# Fitting a nanobody to the helical face of a DUF3574 protein

A proline sits in a helical stretch of the target, a DUF3574 domain-containing protein from Acetobacteraceae, offering a small nonpolar ring between a threonine and an arginine. The nanobody in this run started out lying across that ring and the helical surface leading up to it.

Target sequence: MTLARCATLTGLLLAGGCTINAGAPRPAEVVVLPTPCPAGMTERSALTAFFGRNVRQDGREFLRVPEAEWERFRLAHLTPRFPQGSTILDAVGTWQGQALAEPTKVFLVTVPSETAEAALHSLRAAIDTYRRDFQQQSVGILVTKACAAGF

Starting nanobody: QVQLQESGGGLVQAGGSLRLSCAASGSLGKFNVMGWYRQAPGKEREFVATIESDGSAYYADSVKGRFTISRDNAKNTVYLQMNSLKPEDTAVYYCAVFTLSDDDDSKANSYWGQGTQVTVSS

This is the structural model for those sequences.
Amino acid sequence: MTLARCATLTGLLLAGGCTINAGAPRPAEVVVLPTPCPAGMTERSALTAFFGRNVRQDGREFLRVPEAEWERFRLAHLTPRFPQGSTILDAVGTWQGQALAEPTKVFLVTVPSETAEAALHSLRAAIDTYRRDFQQQSVGILVTKACAAGF
Amino acid sequence: QVQLQESGGGLVQAGGSLRLSCAASGSLGKFNVMGWYRQAPGKEREFVATIESDGSAYYADSVKGRFTISRDNAKNTVYLQMNSLKPEDTAVYYCAVFTLSDDDDSKANSYWGQGTQVTVSS
Repeated sequence: MTLARCATLTGLLLAGGCTINAGAPRPAEVVVLPTPCPAGMTERSALTAFFGRNVRQDGREFLRVPEAEWERFRLAHLTPRFPQGSTILDAVGTWQGQALAEPTKVFLVTVPSETAEAALHSLRAAIDTYRRDFQQQSVGILVTKACAAGF
Repeated sequence: QVQLQESGGGLVQAGGSLRLSCAASGSLGKFNVMGWYRQAPGKEREFVATIESDGSAYYADSVKGRFTISRDNAKNTVYLQMNSLKPEDTAVYYCAVFTLSDDDDSKANSYWGQGTQVTVSS
């Protein structure tokens, strides 16, 4: 009886039924069915933007965008573009290995994936205003797809 | 506190024009943004245009060059001149006002009108 291959994890040995199917290497099979979202969820695109709030002057970092200025920008340029809702996180960021912690607003919005290109274009327009008005070199952007609910 | 009353919607043929108005009652404070949004059946509400109290205006790409937003600060009224209308402009148009409190500019409010129907027939 061939016992050793059937009892490794549980300590139970079985007779004769434990074989590796050596005929299992099939021609390469491409299953092109994407895994659907779990029940109750739909695919959406998430846009994430990282608004740094400092400027560098004479080798020193200064807060350029205090809370009041941030709220004016958000109300004028983010809220109007994304009236369905968004999330703002307070964060700190570092850049290029520097130890400086920069106060950062993280803006998150989810949109239907079919509208994501237009939403990203709109977000970039708000970002261009932010960069100009607050002397920011760049604003990081992520676009991700996710299964979402509650949006 | 702030109430919005829209007017000027209706039925128009493609290529035509309409002018929407929205009067805000109550105090808006020093910093406020007025704007227009629209929602077609089965779609999410979308940004059309906004205007700051200093007259700075911002437009969705789909309406640039055809729509003009303006405001009369003495009347707390915002206007949307819609020219070269297309069937895809058919929607309920909503007025909105976003404010910051004068005594605490970290406090914000949003106010929405009931909407006015714009229908562009081909």

Residues are numbered sequentially along each chain, without an antibody scheme. All structures and effects here were computed, and none was measured experimentally. In each round, a script changed the best design so far, and the variant was compared with that design.

## Round 1: Y58T

Y58, in the binder's CDR2, lay against the target's H77. With threonine there, predicted affinity was maintained. T58 only grazed target H77 and R81, and binder L100 lost contact with target R72. The tyrosine ring seemed dispensable, but the starting design stayed in place.

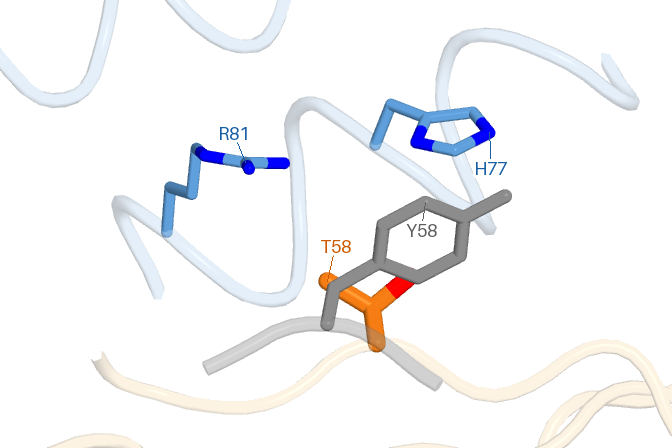
Y58T beside H77 and R81, with the old side chain gray, the new one orange and target residues blue. Dashes in these pictures mark polar contacts in a single prediction; the text goes by what most predictions agree on, which may be fewer bonds.

## Round 2: E52Y

E52, also in CDR2, rested on the target's A76. The prediction was that tyrosine would weaken binding greatly. The variant had no reliable pose, so its contacts could not be read. A bulky ring may not fit so close to the helix.

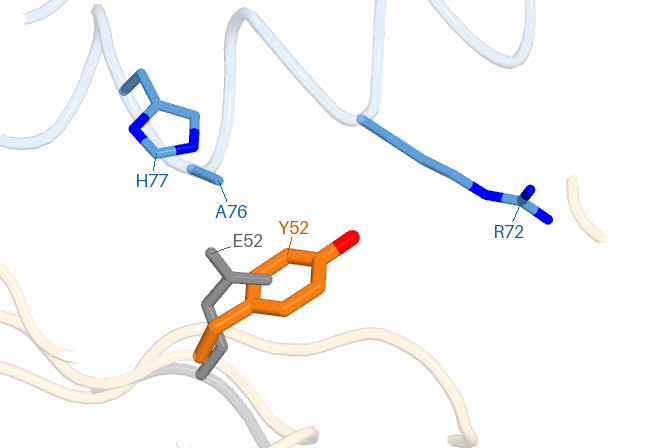
E52Y with the target's R72, A76 and H77.

## Round 3: F98V

F98, in CDR3, covered the target's L75, T79 and P80. The valine variant was likely a far looser binder, and no convincing complex emerged. A short, branched side chain presumably could not span the patch that the flat ring had covered.

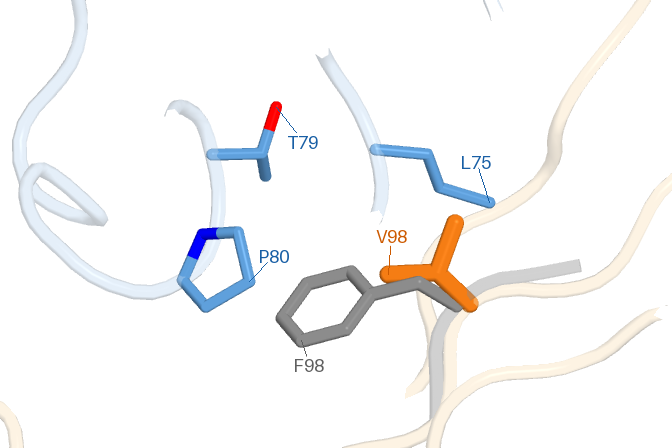
F98V laid onto the earlier pose, near the target's L75, T79 and P80.

## Round 4: F98M and L100A

This round paired methionine at 98 with alanine in place of L100, a CDR3 residue touching the target's R72 and L75. Together they were predicted to disfavor complex formation strongly, and the pose was uncertain. Both altered the cover over target L75, but their effects could not be separated.

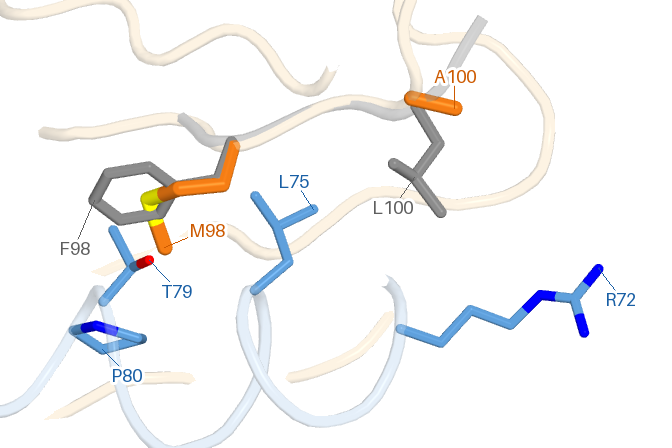
F98M and L100A laid onto the earlier pose, with the target's R72, L75, T79 and P80.

## Round 5: S106D

S106, further along CDR3, just brushed the target's E71. With aspartate in its place, modelled binding was about the same. D106 made no lasting contact, which may explain why an acid was tolerated near a glutamate. The change was not kept.

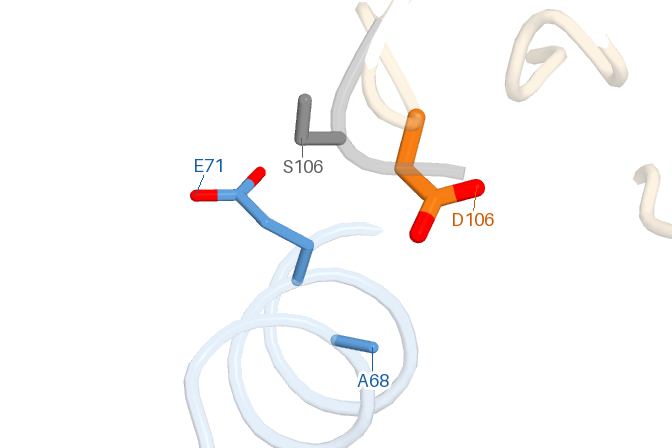
S106D near the target's A68 and E71.

## Round 6: F31V

F31, in CDR1, leaned on the target's R72 and L75. Valine left the expected affinity roughly unchanged. V31 hardly reached either residue, while binder V33 picked up target L75 and binder L100 let go of R72. The neighboring valine may have made up for some lost packing. F31 was retained.

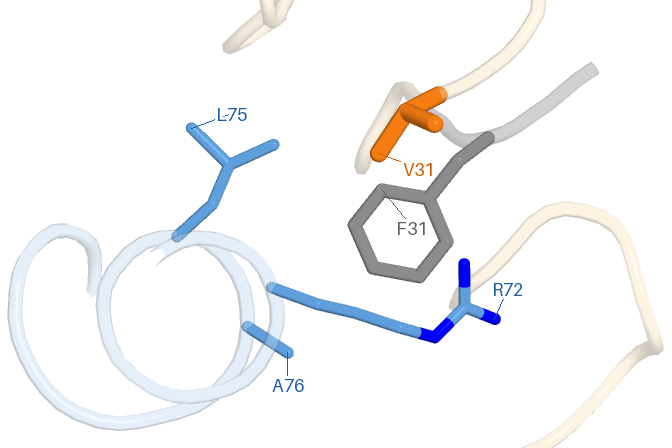
F31V with the target's R72, L75 and A76.

## Round 7: F31G

Next, glycine replaced the same phenylalanine over the target's R72 and L75. Binding was predicted to be much weaker, with no dependable pose. Glycine leaves nothing to pack and makes a loop more flexible, and either could explain why it fared so much worse than valine.

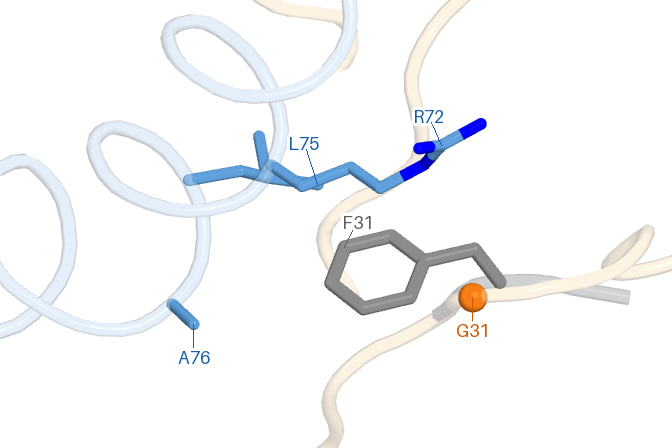
F31G laid onto the earlier pose, beside the target's R72, L75 and A76.

## Round 8: L100N

Asparagine replaced the leucine that lay on the target's R72 and L75. The variant was likely on par with the best design so far, and it was not adopted.

N100 lightly touched target E71, R74 and L75. Binder V33 gained L75 and Y58 formed a hydrogen bond to H77, while binder Y37 and E44 lost their packing on P83 and P112, respectively. These gains and losses may have balanced out.

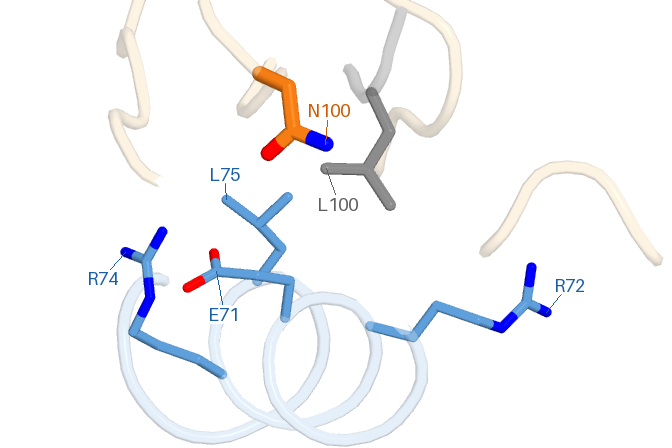
L100N among the target's E71, R72, R74 and L75.

## Round 9: T50S

T50, a framework-adjacent residue of CDR2, pressed on the target's P80. Serine was predicted to favor complex formation, and this variant became the best design so far. S50 only skimmed target A76 and P80, so extra contact did not explain the gain. Removing a methyl group may have let the surrounding surface settle more comfortably.

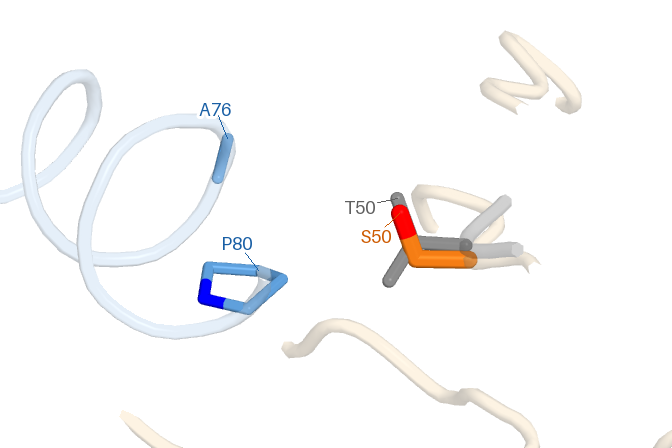
T50S next to the target's A76 and P80.

## Round 10: F98H and S106T

Histidine replaced F98, which covered the target's L75, T79 and P80, and threonine replaced S106, which now had no stable contact. With both applied, predicted binding was enhanced, and the pair was carried forward alongside T50S.

H98 kept L75 and T79 but left P80, and T106 reached target E67. The binder's E44, F47 and A108 gained packing on the target's Q84, R81 and L75, respectively, while binder Y37 lost its hydrogen bond to the P80 backbone. The broader footprint probably helped, though neither change could be credited alone.

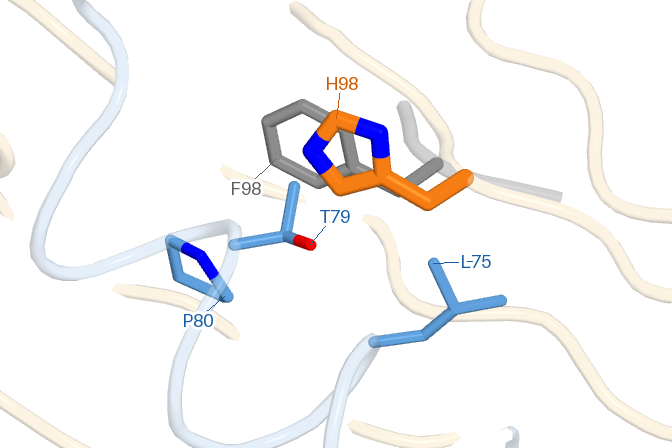
F98H with the target's L75, T79 and P80.

## Round 11: F31Y and Y58W

F31 still lay on the target's R72 and L75, and Y58 now both touched H77 and hydrogen-bonded to it. With tyrosine at 31 and tryptophan at 58, computed affinity worsened.

Y31 stayed on R72 and made a hydrogen bond to its backbone, but lost L75. W58 kept the packing on H77 without the hydrogen bond. Either loss could have outweighed the new bond, and both changes were dropped.

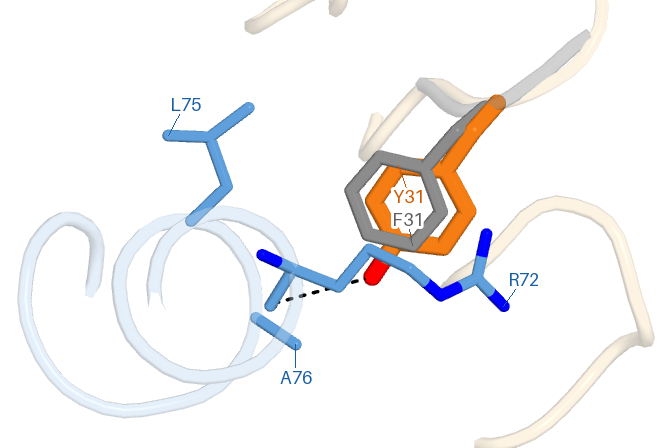
F31Y beside the target's R72, L75 and A76.

## Round 12: L100E

By now L100 touched the target's E71 as well as R72 and L75. Glutamate was predicted to weaken binding severely, and no trustworthy pose was found. Although an acid might have paired with R72, it would also have sat near E71 and the nonpolar L75, a plausible reason for it to fare worse than neutral asparagine had.

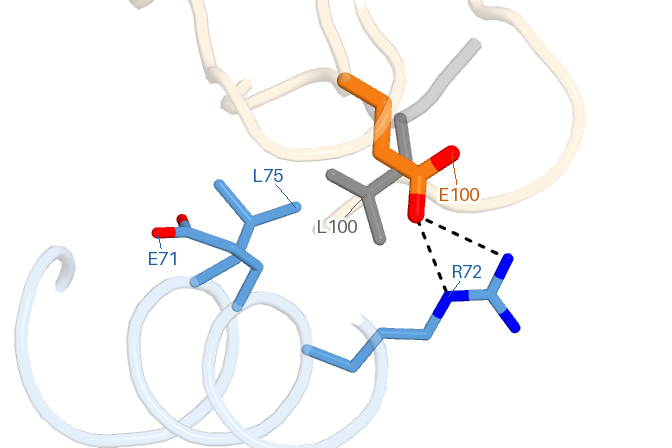
L100E near the target's E71, R72 and L75.

## Round 13: H98M

Methionine replaced H98, whose ring lay on the target's L75 and T79. This was likely a much looser binder than the best design so far, again without a settled pose. Taken with rounds 3 and 4, the result suggested that position 98 needed a flat ring more than general hydrophobicity.

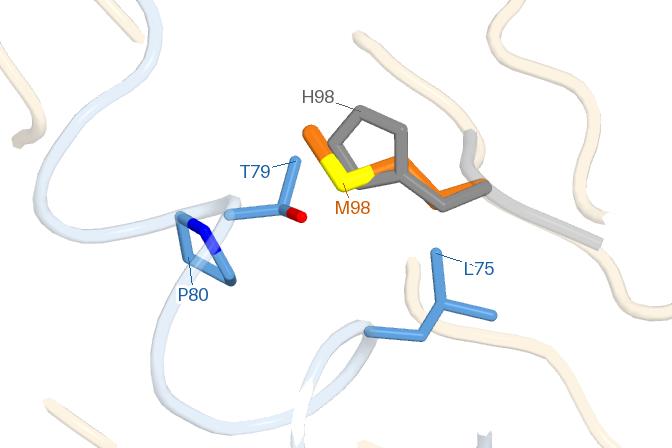
H98M laid onto the earlier pose, with the target's L75, T79 and P80.

## Round 14: F31W

Tryptophan took over from F31 at the target's R72 and L75. The model indicated that it disfavored complex formation, so it was set aside. W31 kept both contacts, but binder V33 lost target A76 and binder F47 lost R81. The larger ring may have nudged the nanobody away from its other footholds.

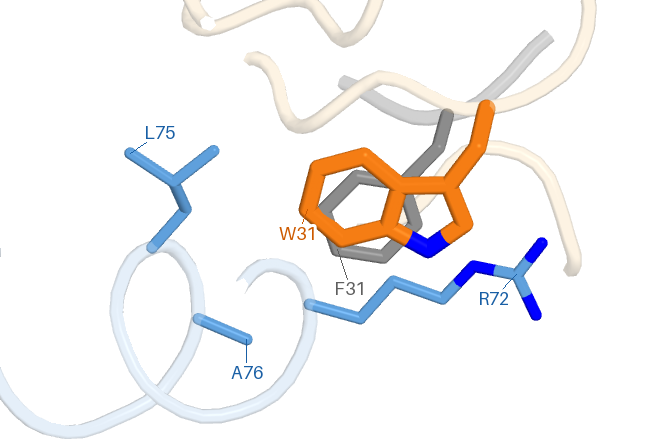
F31W with the target's R72, L75 and A76.

## Round 15: D105Y

D105, in CDR3, sat against the target's A68. With tyrosine there, predicted binding was reduced, and the aspartate stayed. Y105 touched both E67 and A68, but binder T106 lost E67 and V33 lost L75. The ring seemed to displace its neighbor, and it also removed a negative charge in the vicinity of target R72.

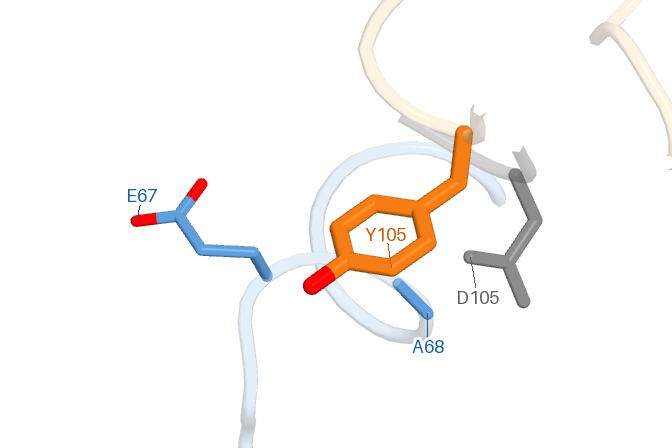
D105Y beside the target's E67 and A68.

## Round 16: N109E

N109, late in CDR3, had no persistent contact with the target. Glutamate improved the predicted affinity and joined the changes carried forward. E109 made no steady contact either, and binder V33 lost its touch on target L75, so the contacts did not explain the result. An effect on loop shape or longer-range electrostatics was possible.

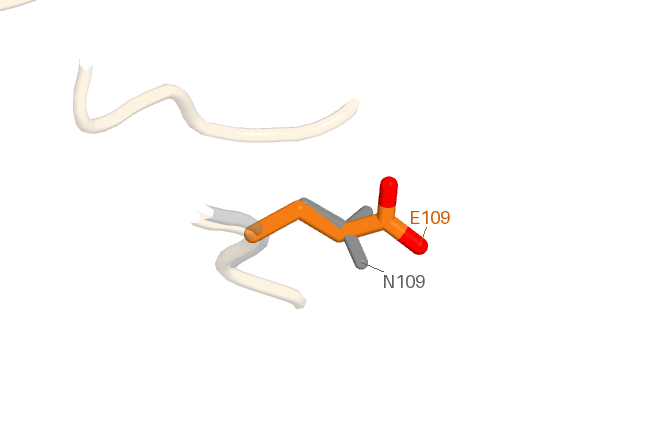
N109E, with no target residue close enough to be drawn.

## Round 17: F31I

Isoleucine replaced F31 where it met the target's R72 and L75. Binding was expected to be far weaker, and the variant could not be placed with confidence. The contacts offered no explanation for the contrast with the similar valine in round 6. That change was made in the starting design, however, and the later interface may have depended more on the ring.

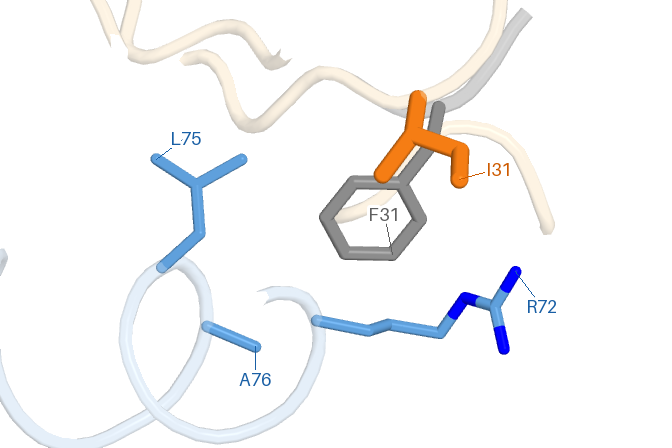
F31I laid onto the earlier pose, near the target's R72, L75 and A76.

## Round 18: L100H

Histidine replaced L100 across the target's E71, R72 and L75. The variant was likely a far looser binder and was discarded.

H100 held only L75. Binder V33 regained L75, H98 reached P80, and Y37 recovered its hydrogen bond to the P80 backbone. However, binder E44 lost its salt bridge to the target's R44, S50 came off P80, and D105 left A68. The rigid ring may have shifted the whole nanobody, costing contacts at both ends of the site.

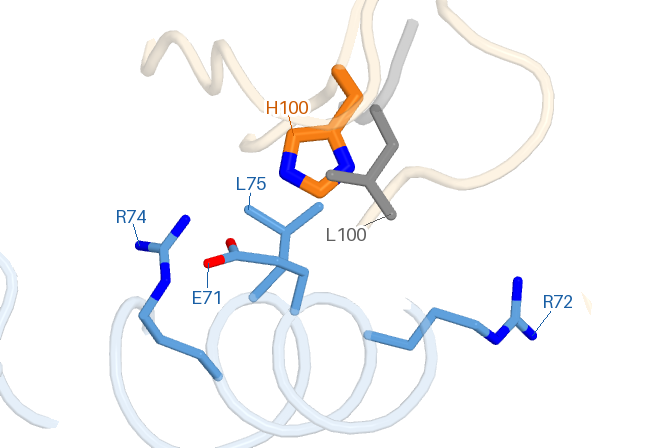
L100H among the target's E71, R72, R74 and L75.

## The final design

The best design overall came from round 16 and carried T50S, F98H, S106T and N109E. It was predicted to bind far better than the start, with a confidently modelled interface.

Final nanobody: QVQLQESGGGLVQAGGSLRLSCAASGSLGKFNVMGWYRQAPGKEREFVASIESDGSAYYADSVKGRFTISRDNAKNTVYLQMNSLKPEDTAVYYCAVHTLSDDDDTKAESYWGQGTQVTVSS

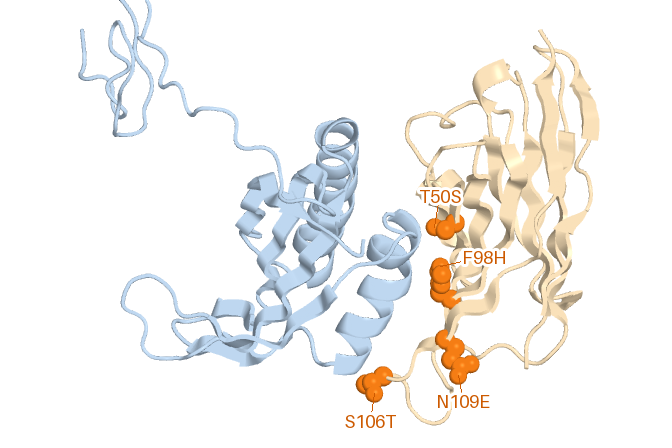
The final complex, with the target pale blue, the binder pale orange and side chains that differ from the start as orange spheres.

## What this target wants from a binder

The predictions favored close cover over the target's R72, L75 and T79, supplied by binder positions 31, 98 and 100. Position 98 needed a flat ring: phenylalanine served, and histidine did well together with T106. Phenylalanine was the most dependable choice at 31, as was leucine at 100. Valine at 31 and asparagine at 100 were tolerated in the starting design but brought no gain.

Around the target's P80, the predictions favored a small serine at binder position 50, with framework Y37 and F47 also meeting the proline. Nearby, binder V33 and E52 rested on A76, and the more replaceable Y58 on H77.

Polar residues held the edges. Binder D105 formed a salt bridge with target R72 in the final model, and T106 touched E67. Binder E44 paired with target R44, and D61 hydrogen-bonded to H121, though neither framework acid was varied. Glutamate at 109 was favored without touching the target.

The predictions argued against valine or methionine at 98, glutamate or histidine at 100, glycine, isoleucine or tryptophan at 31, and tyrosine at 52 or 105. No change to a larger aromatic side chain improved predicted binding on this surface.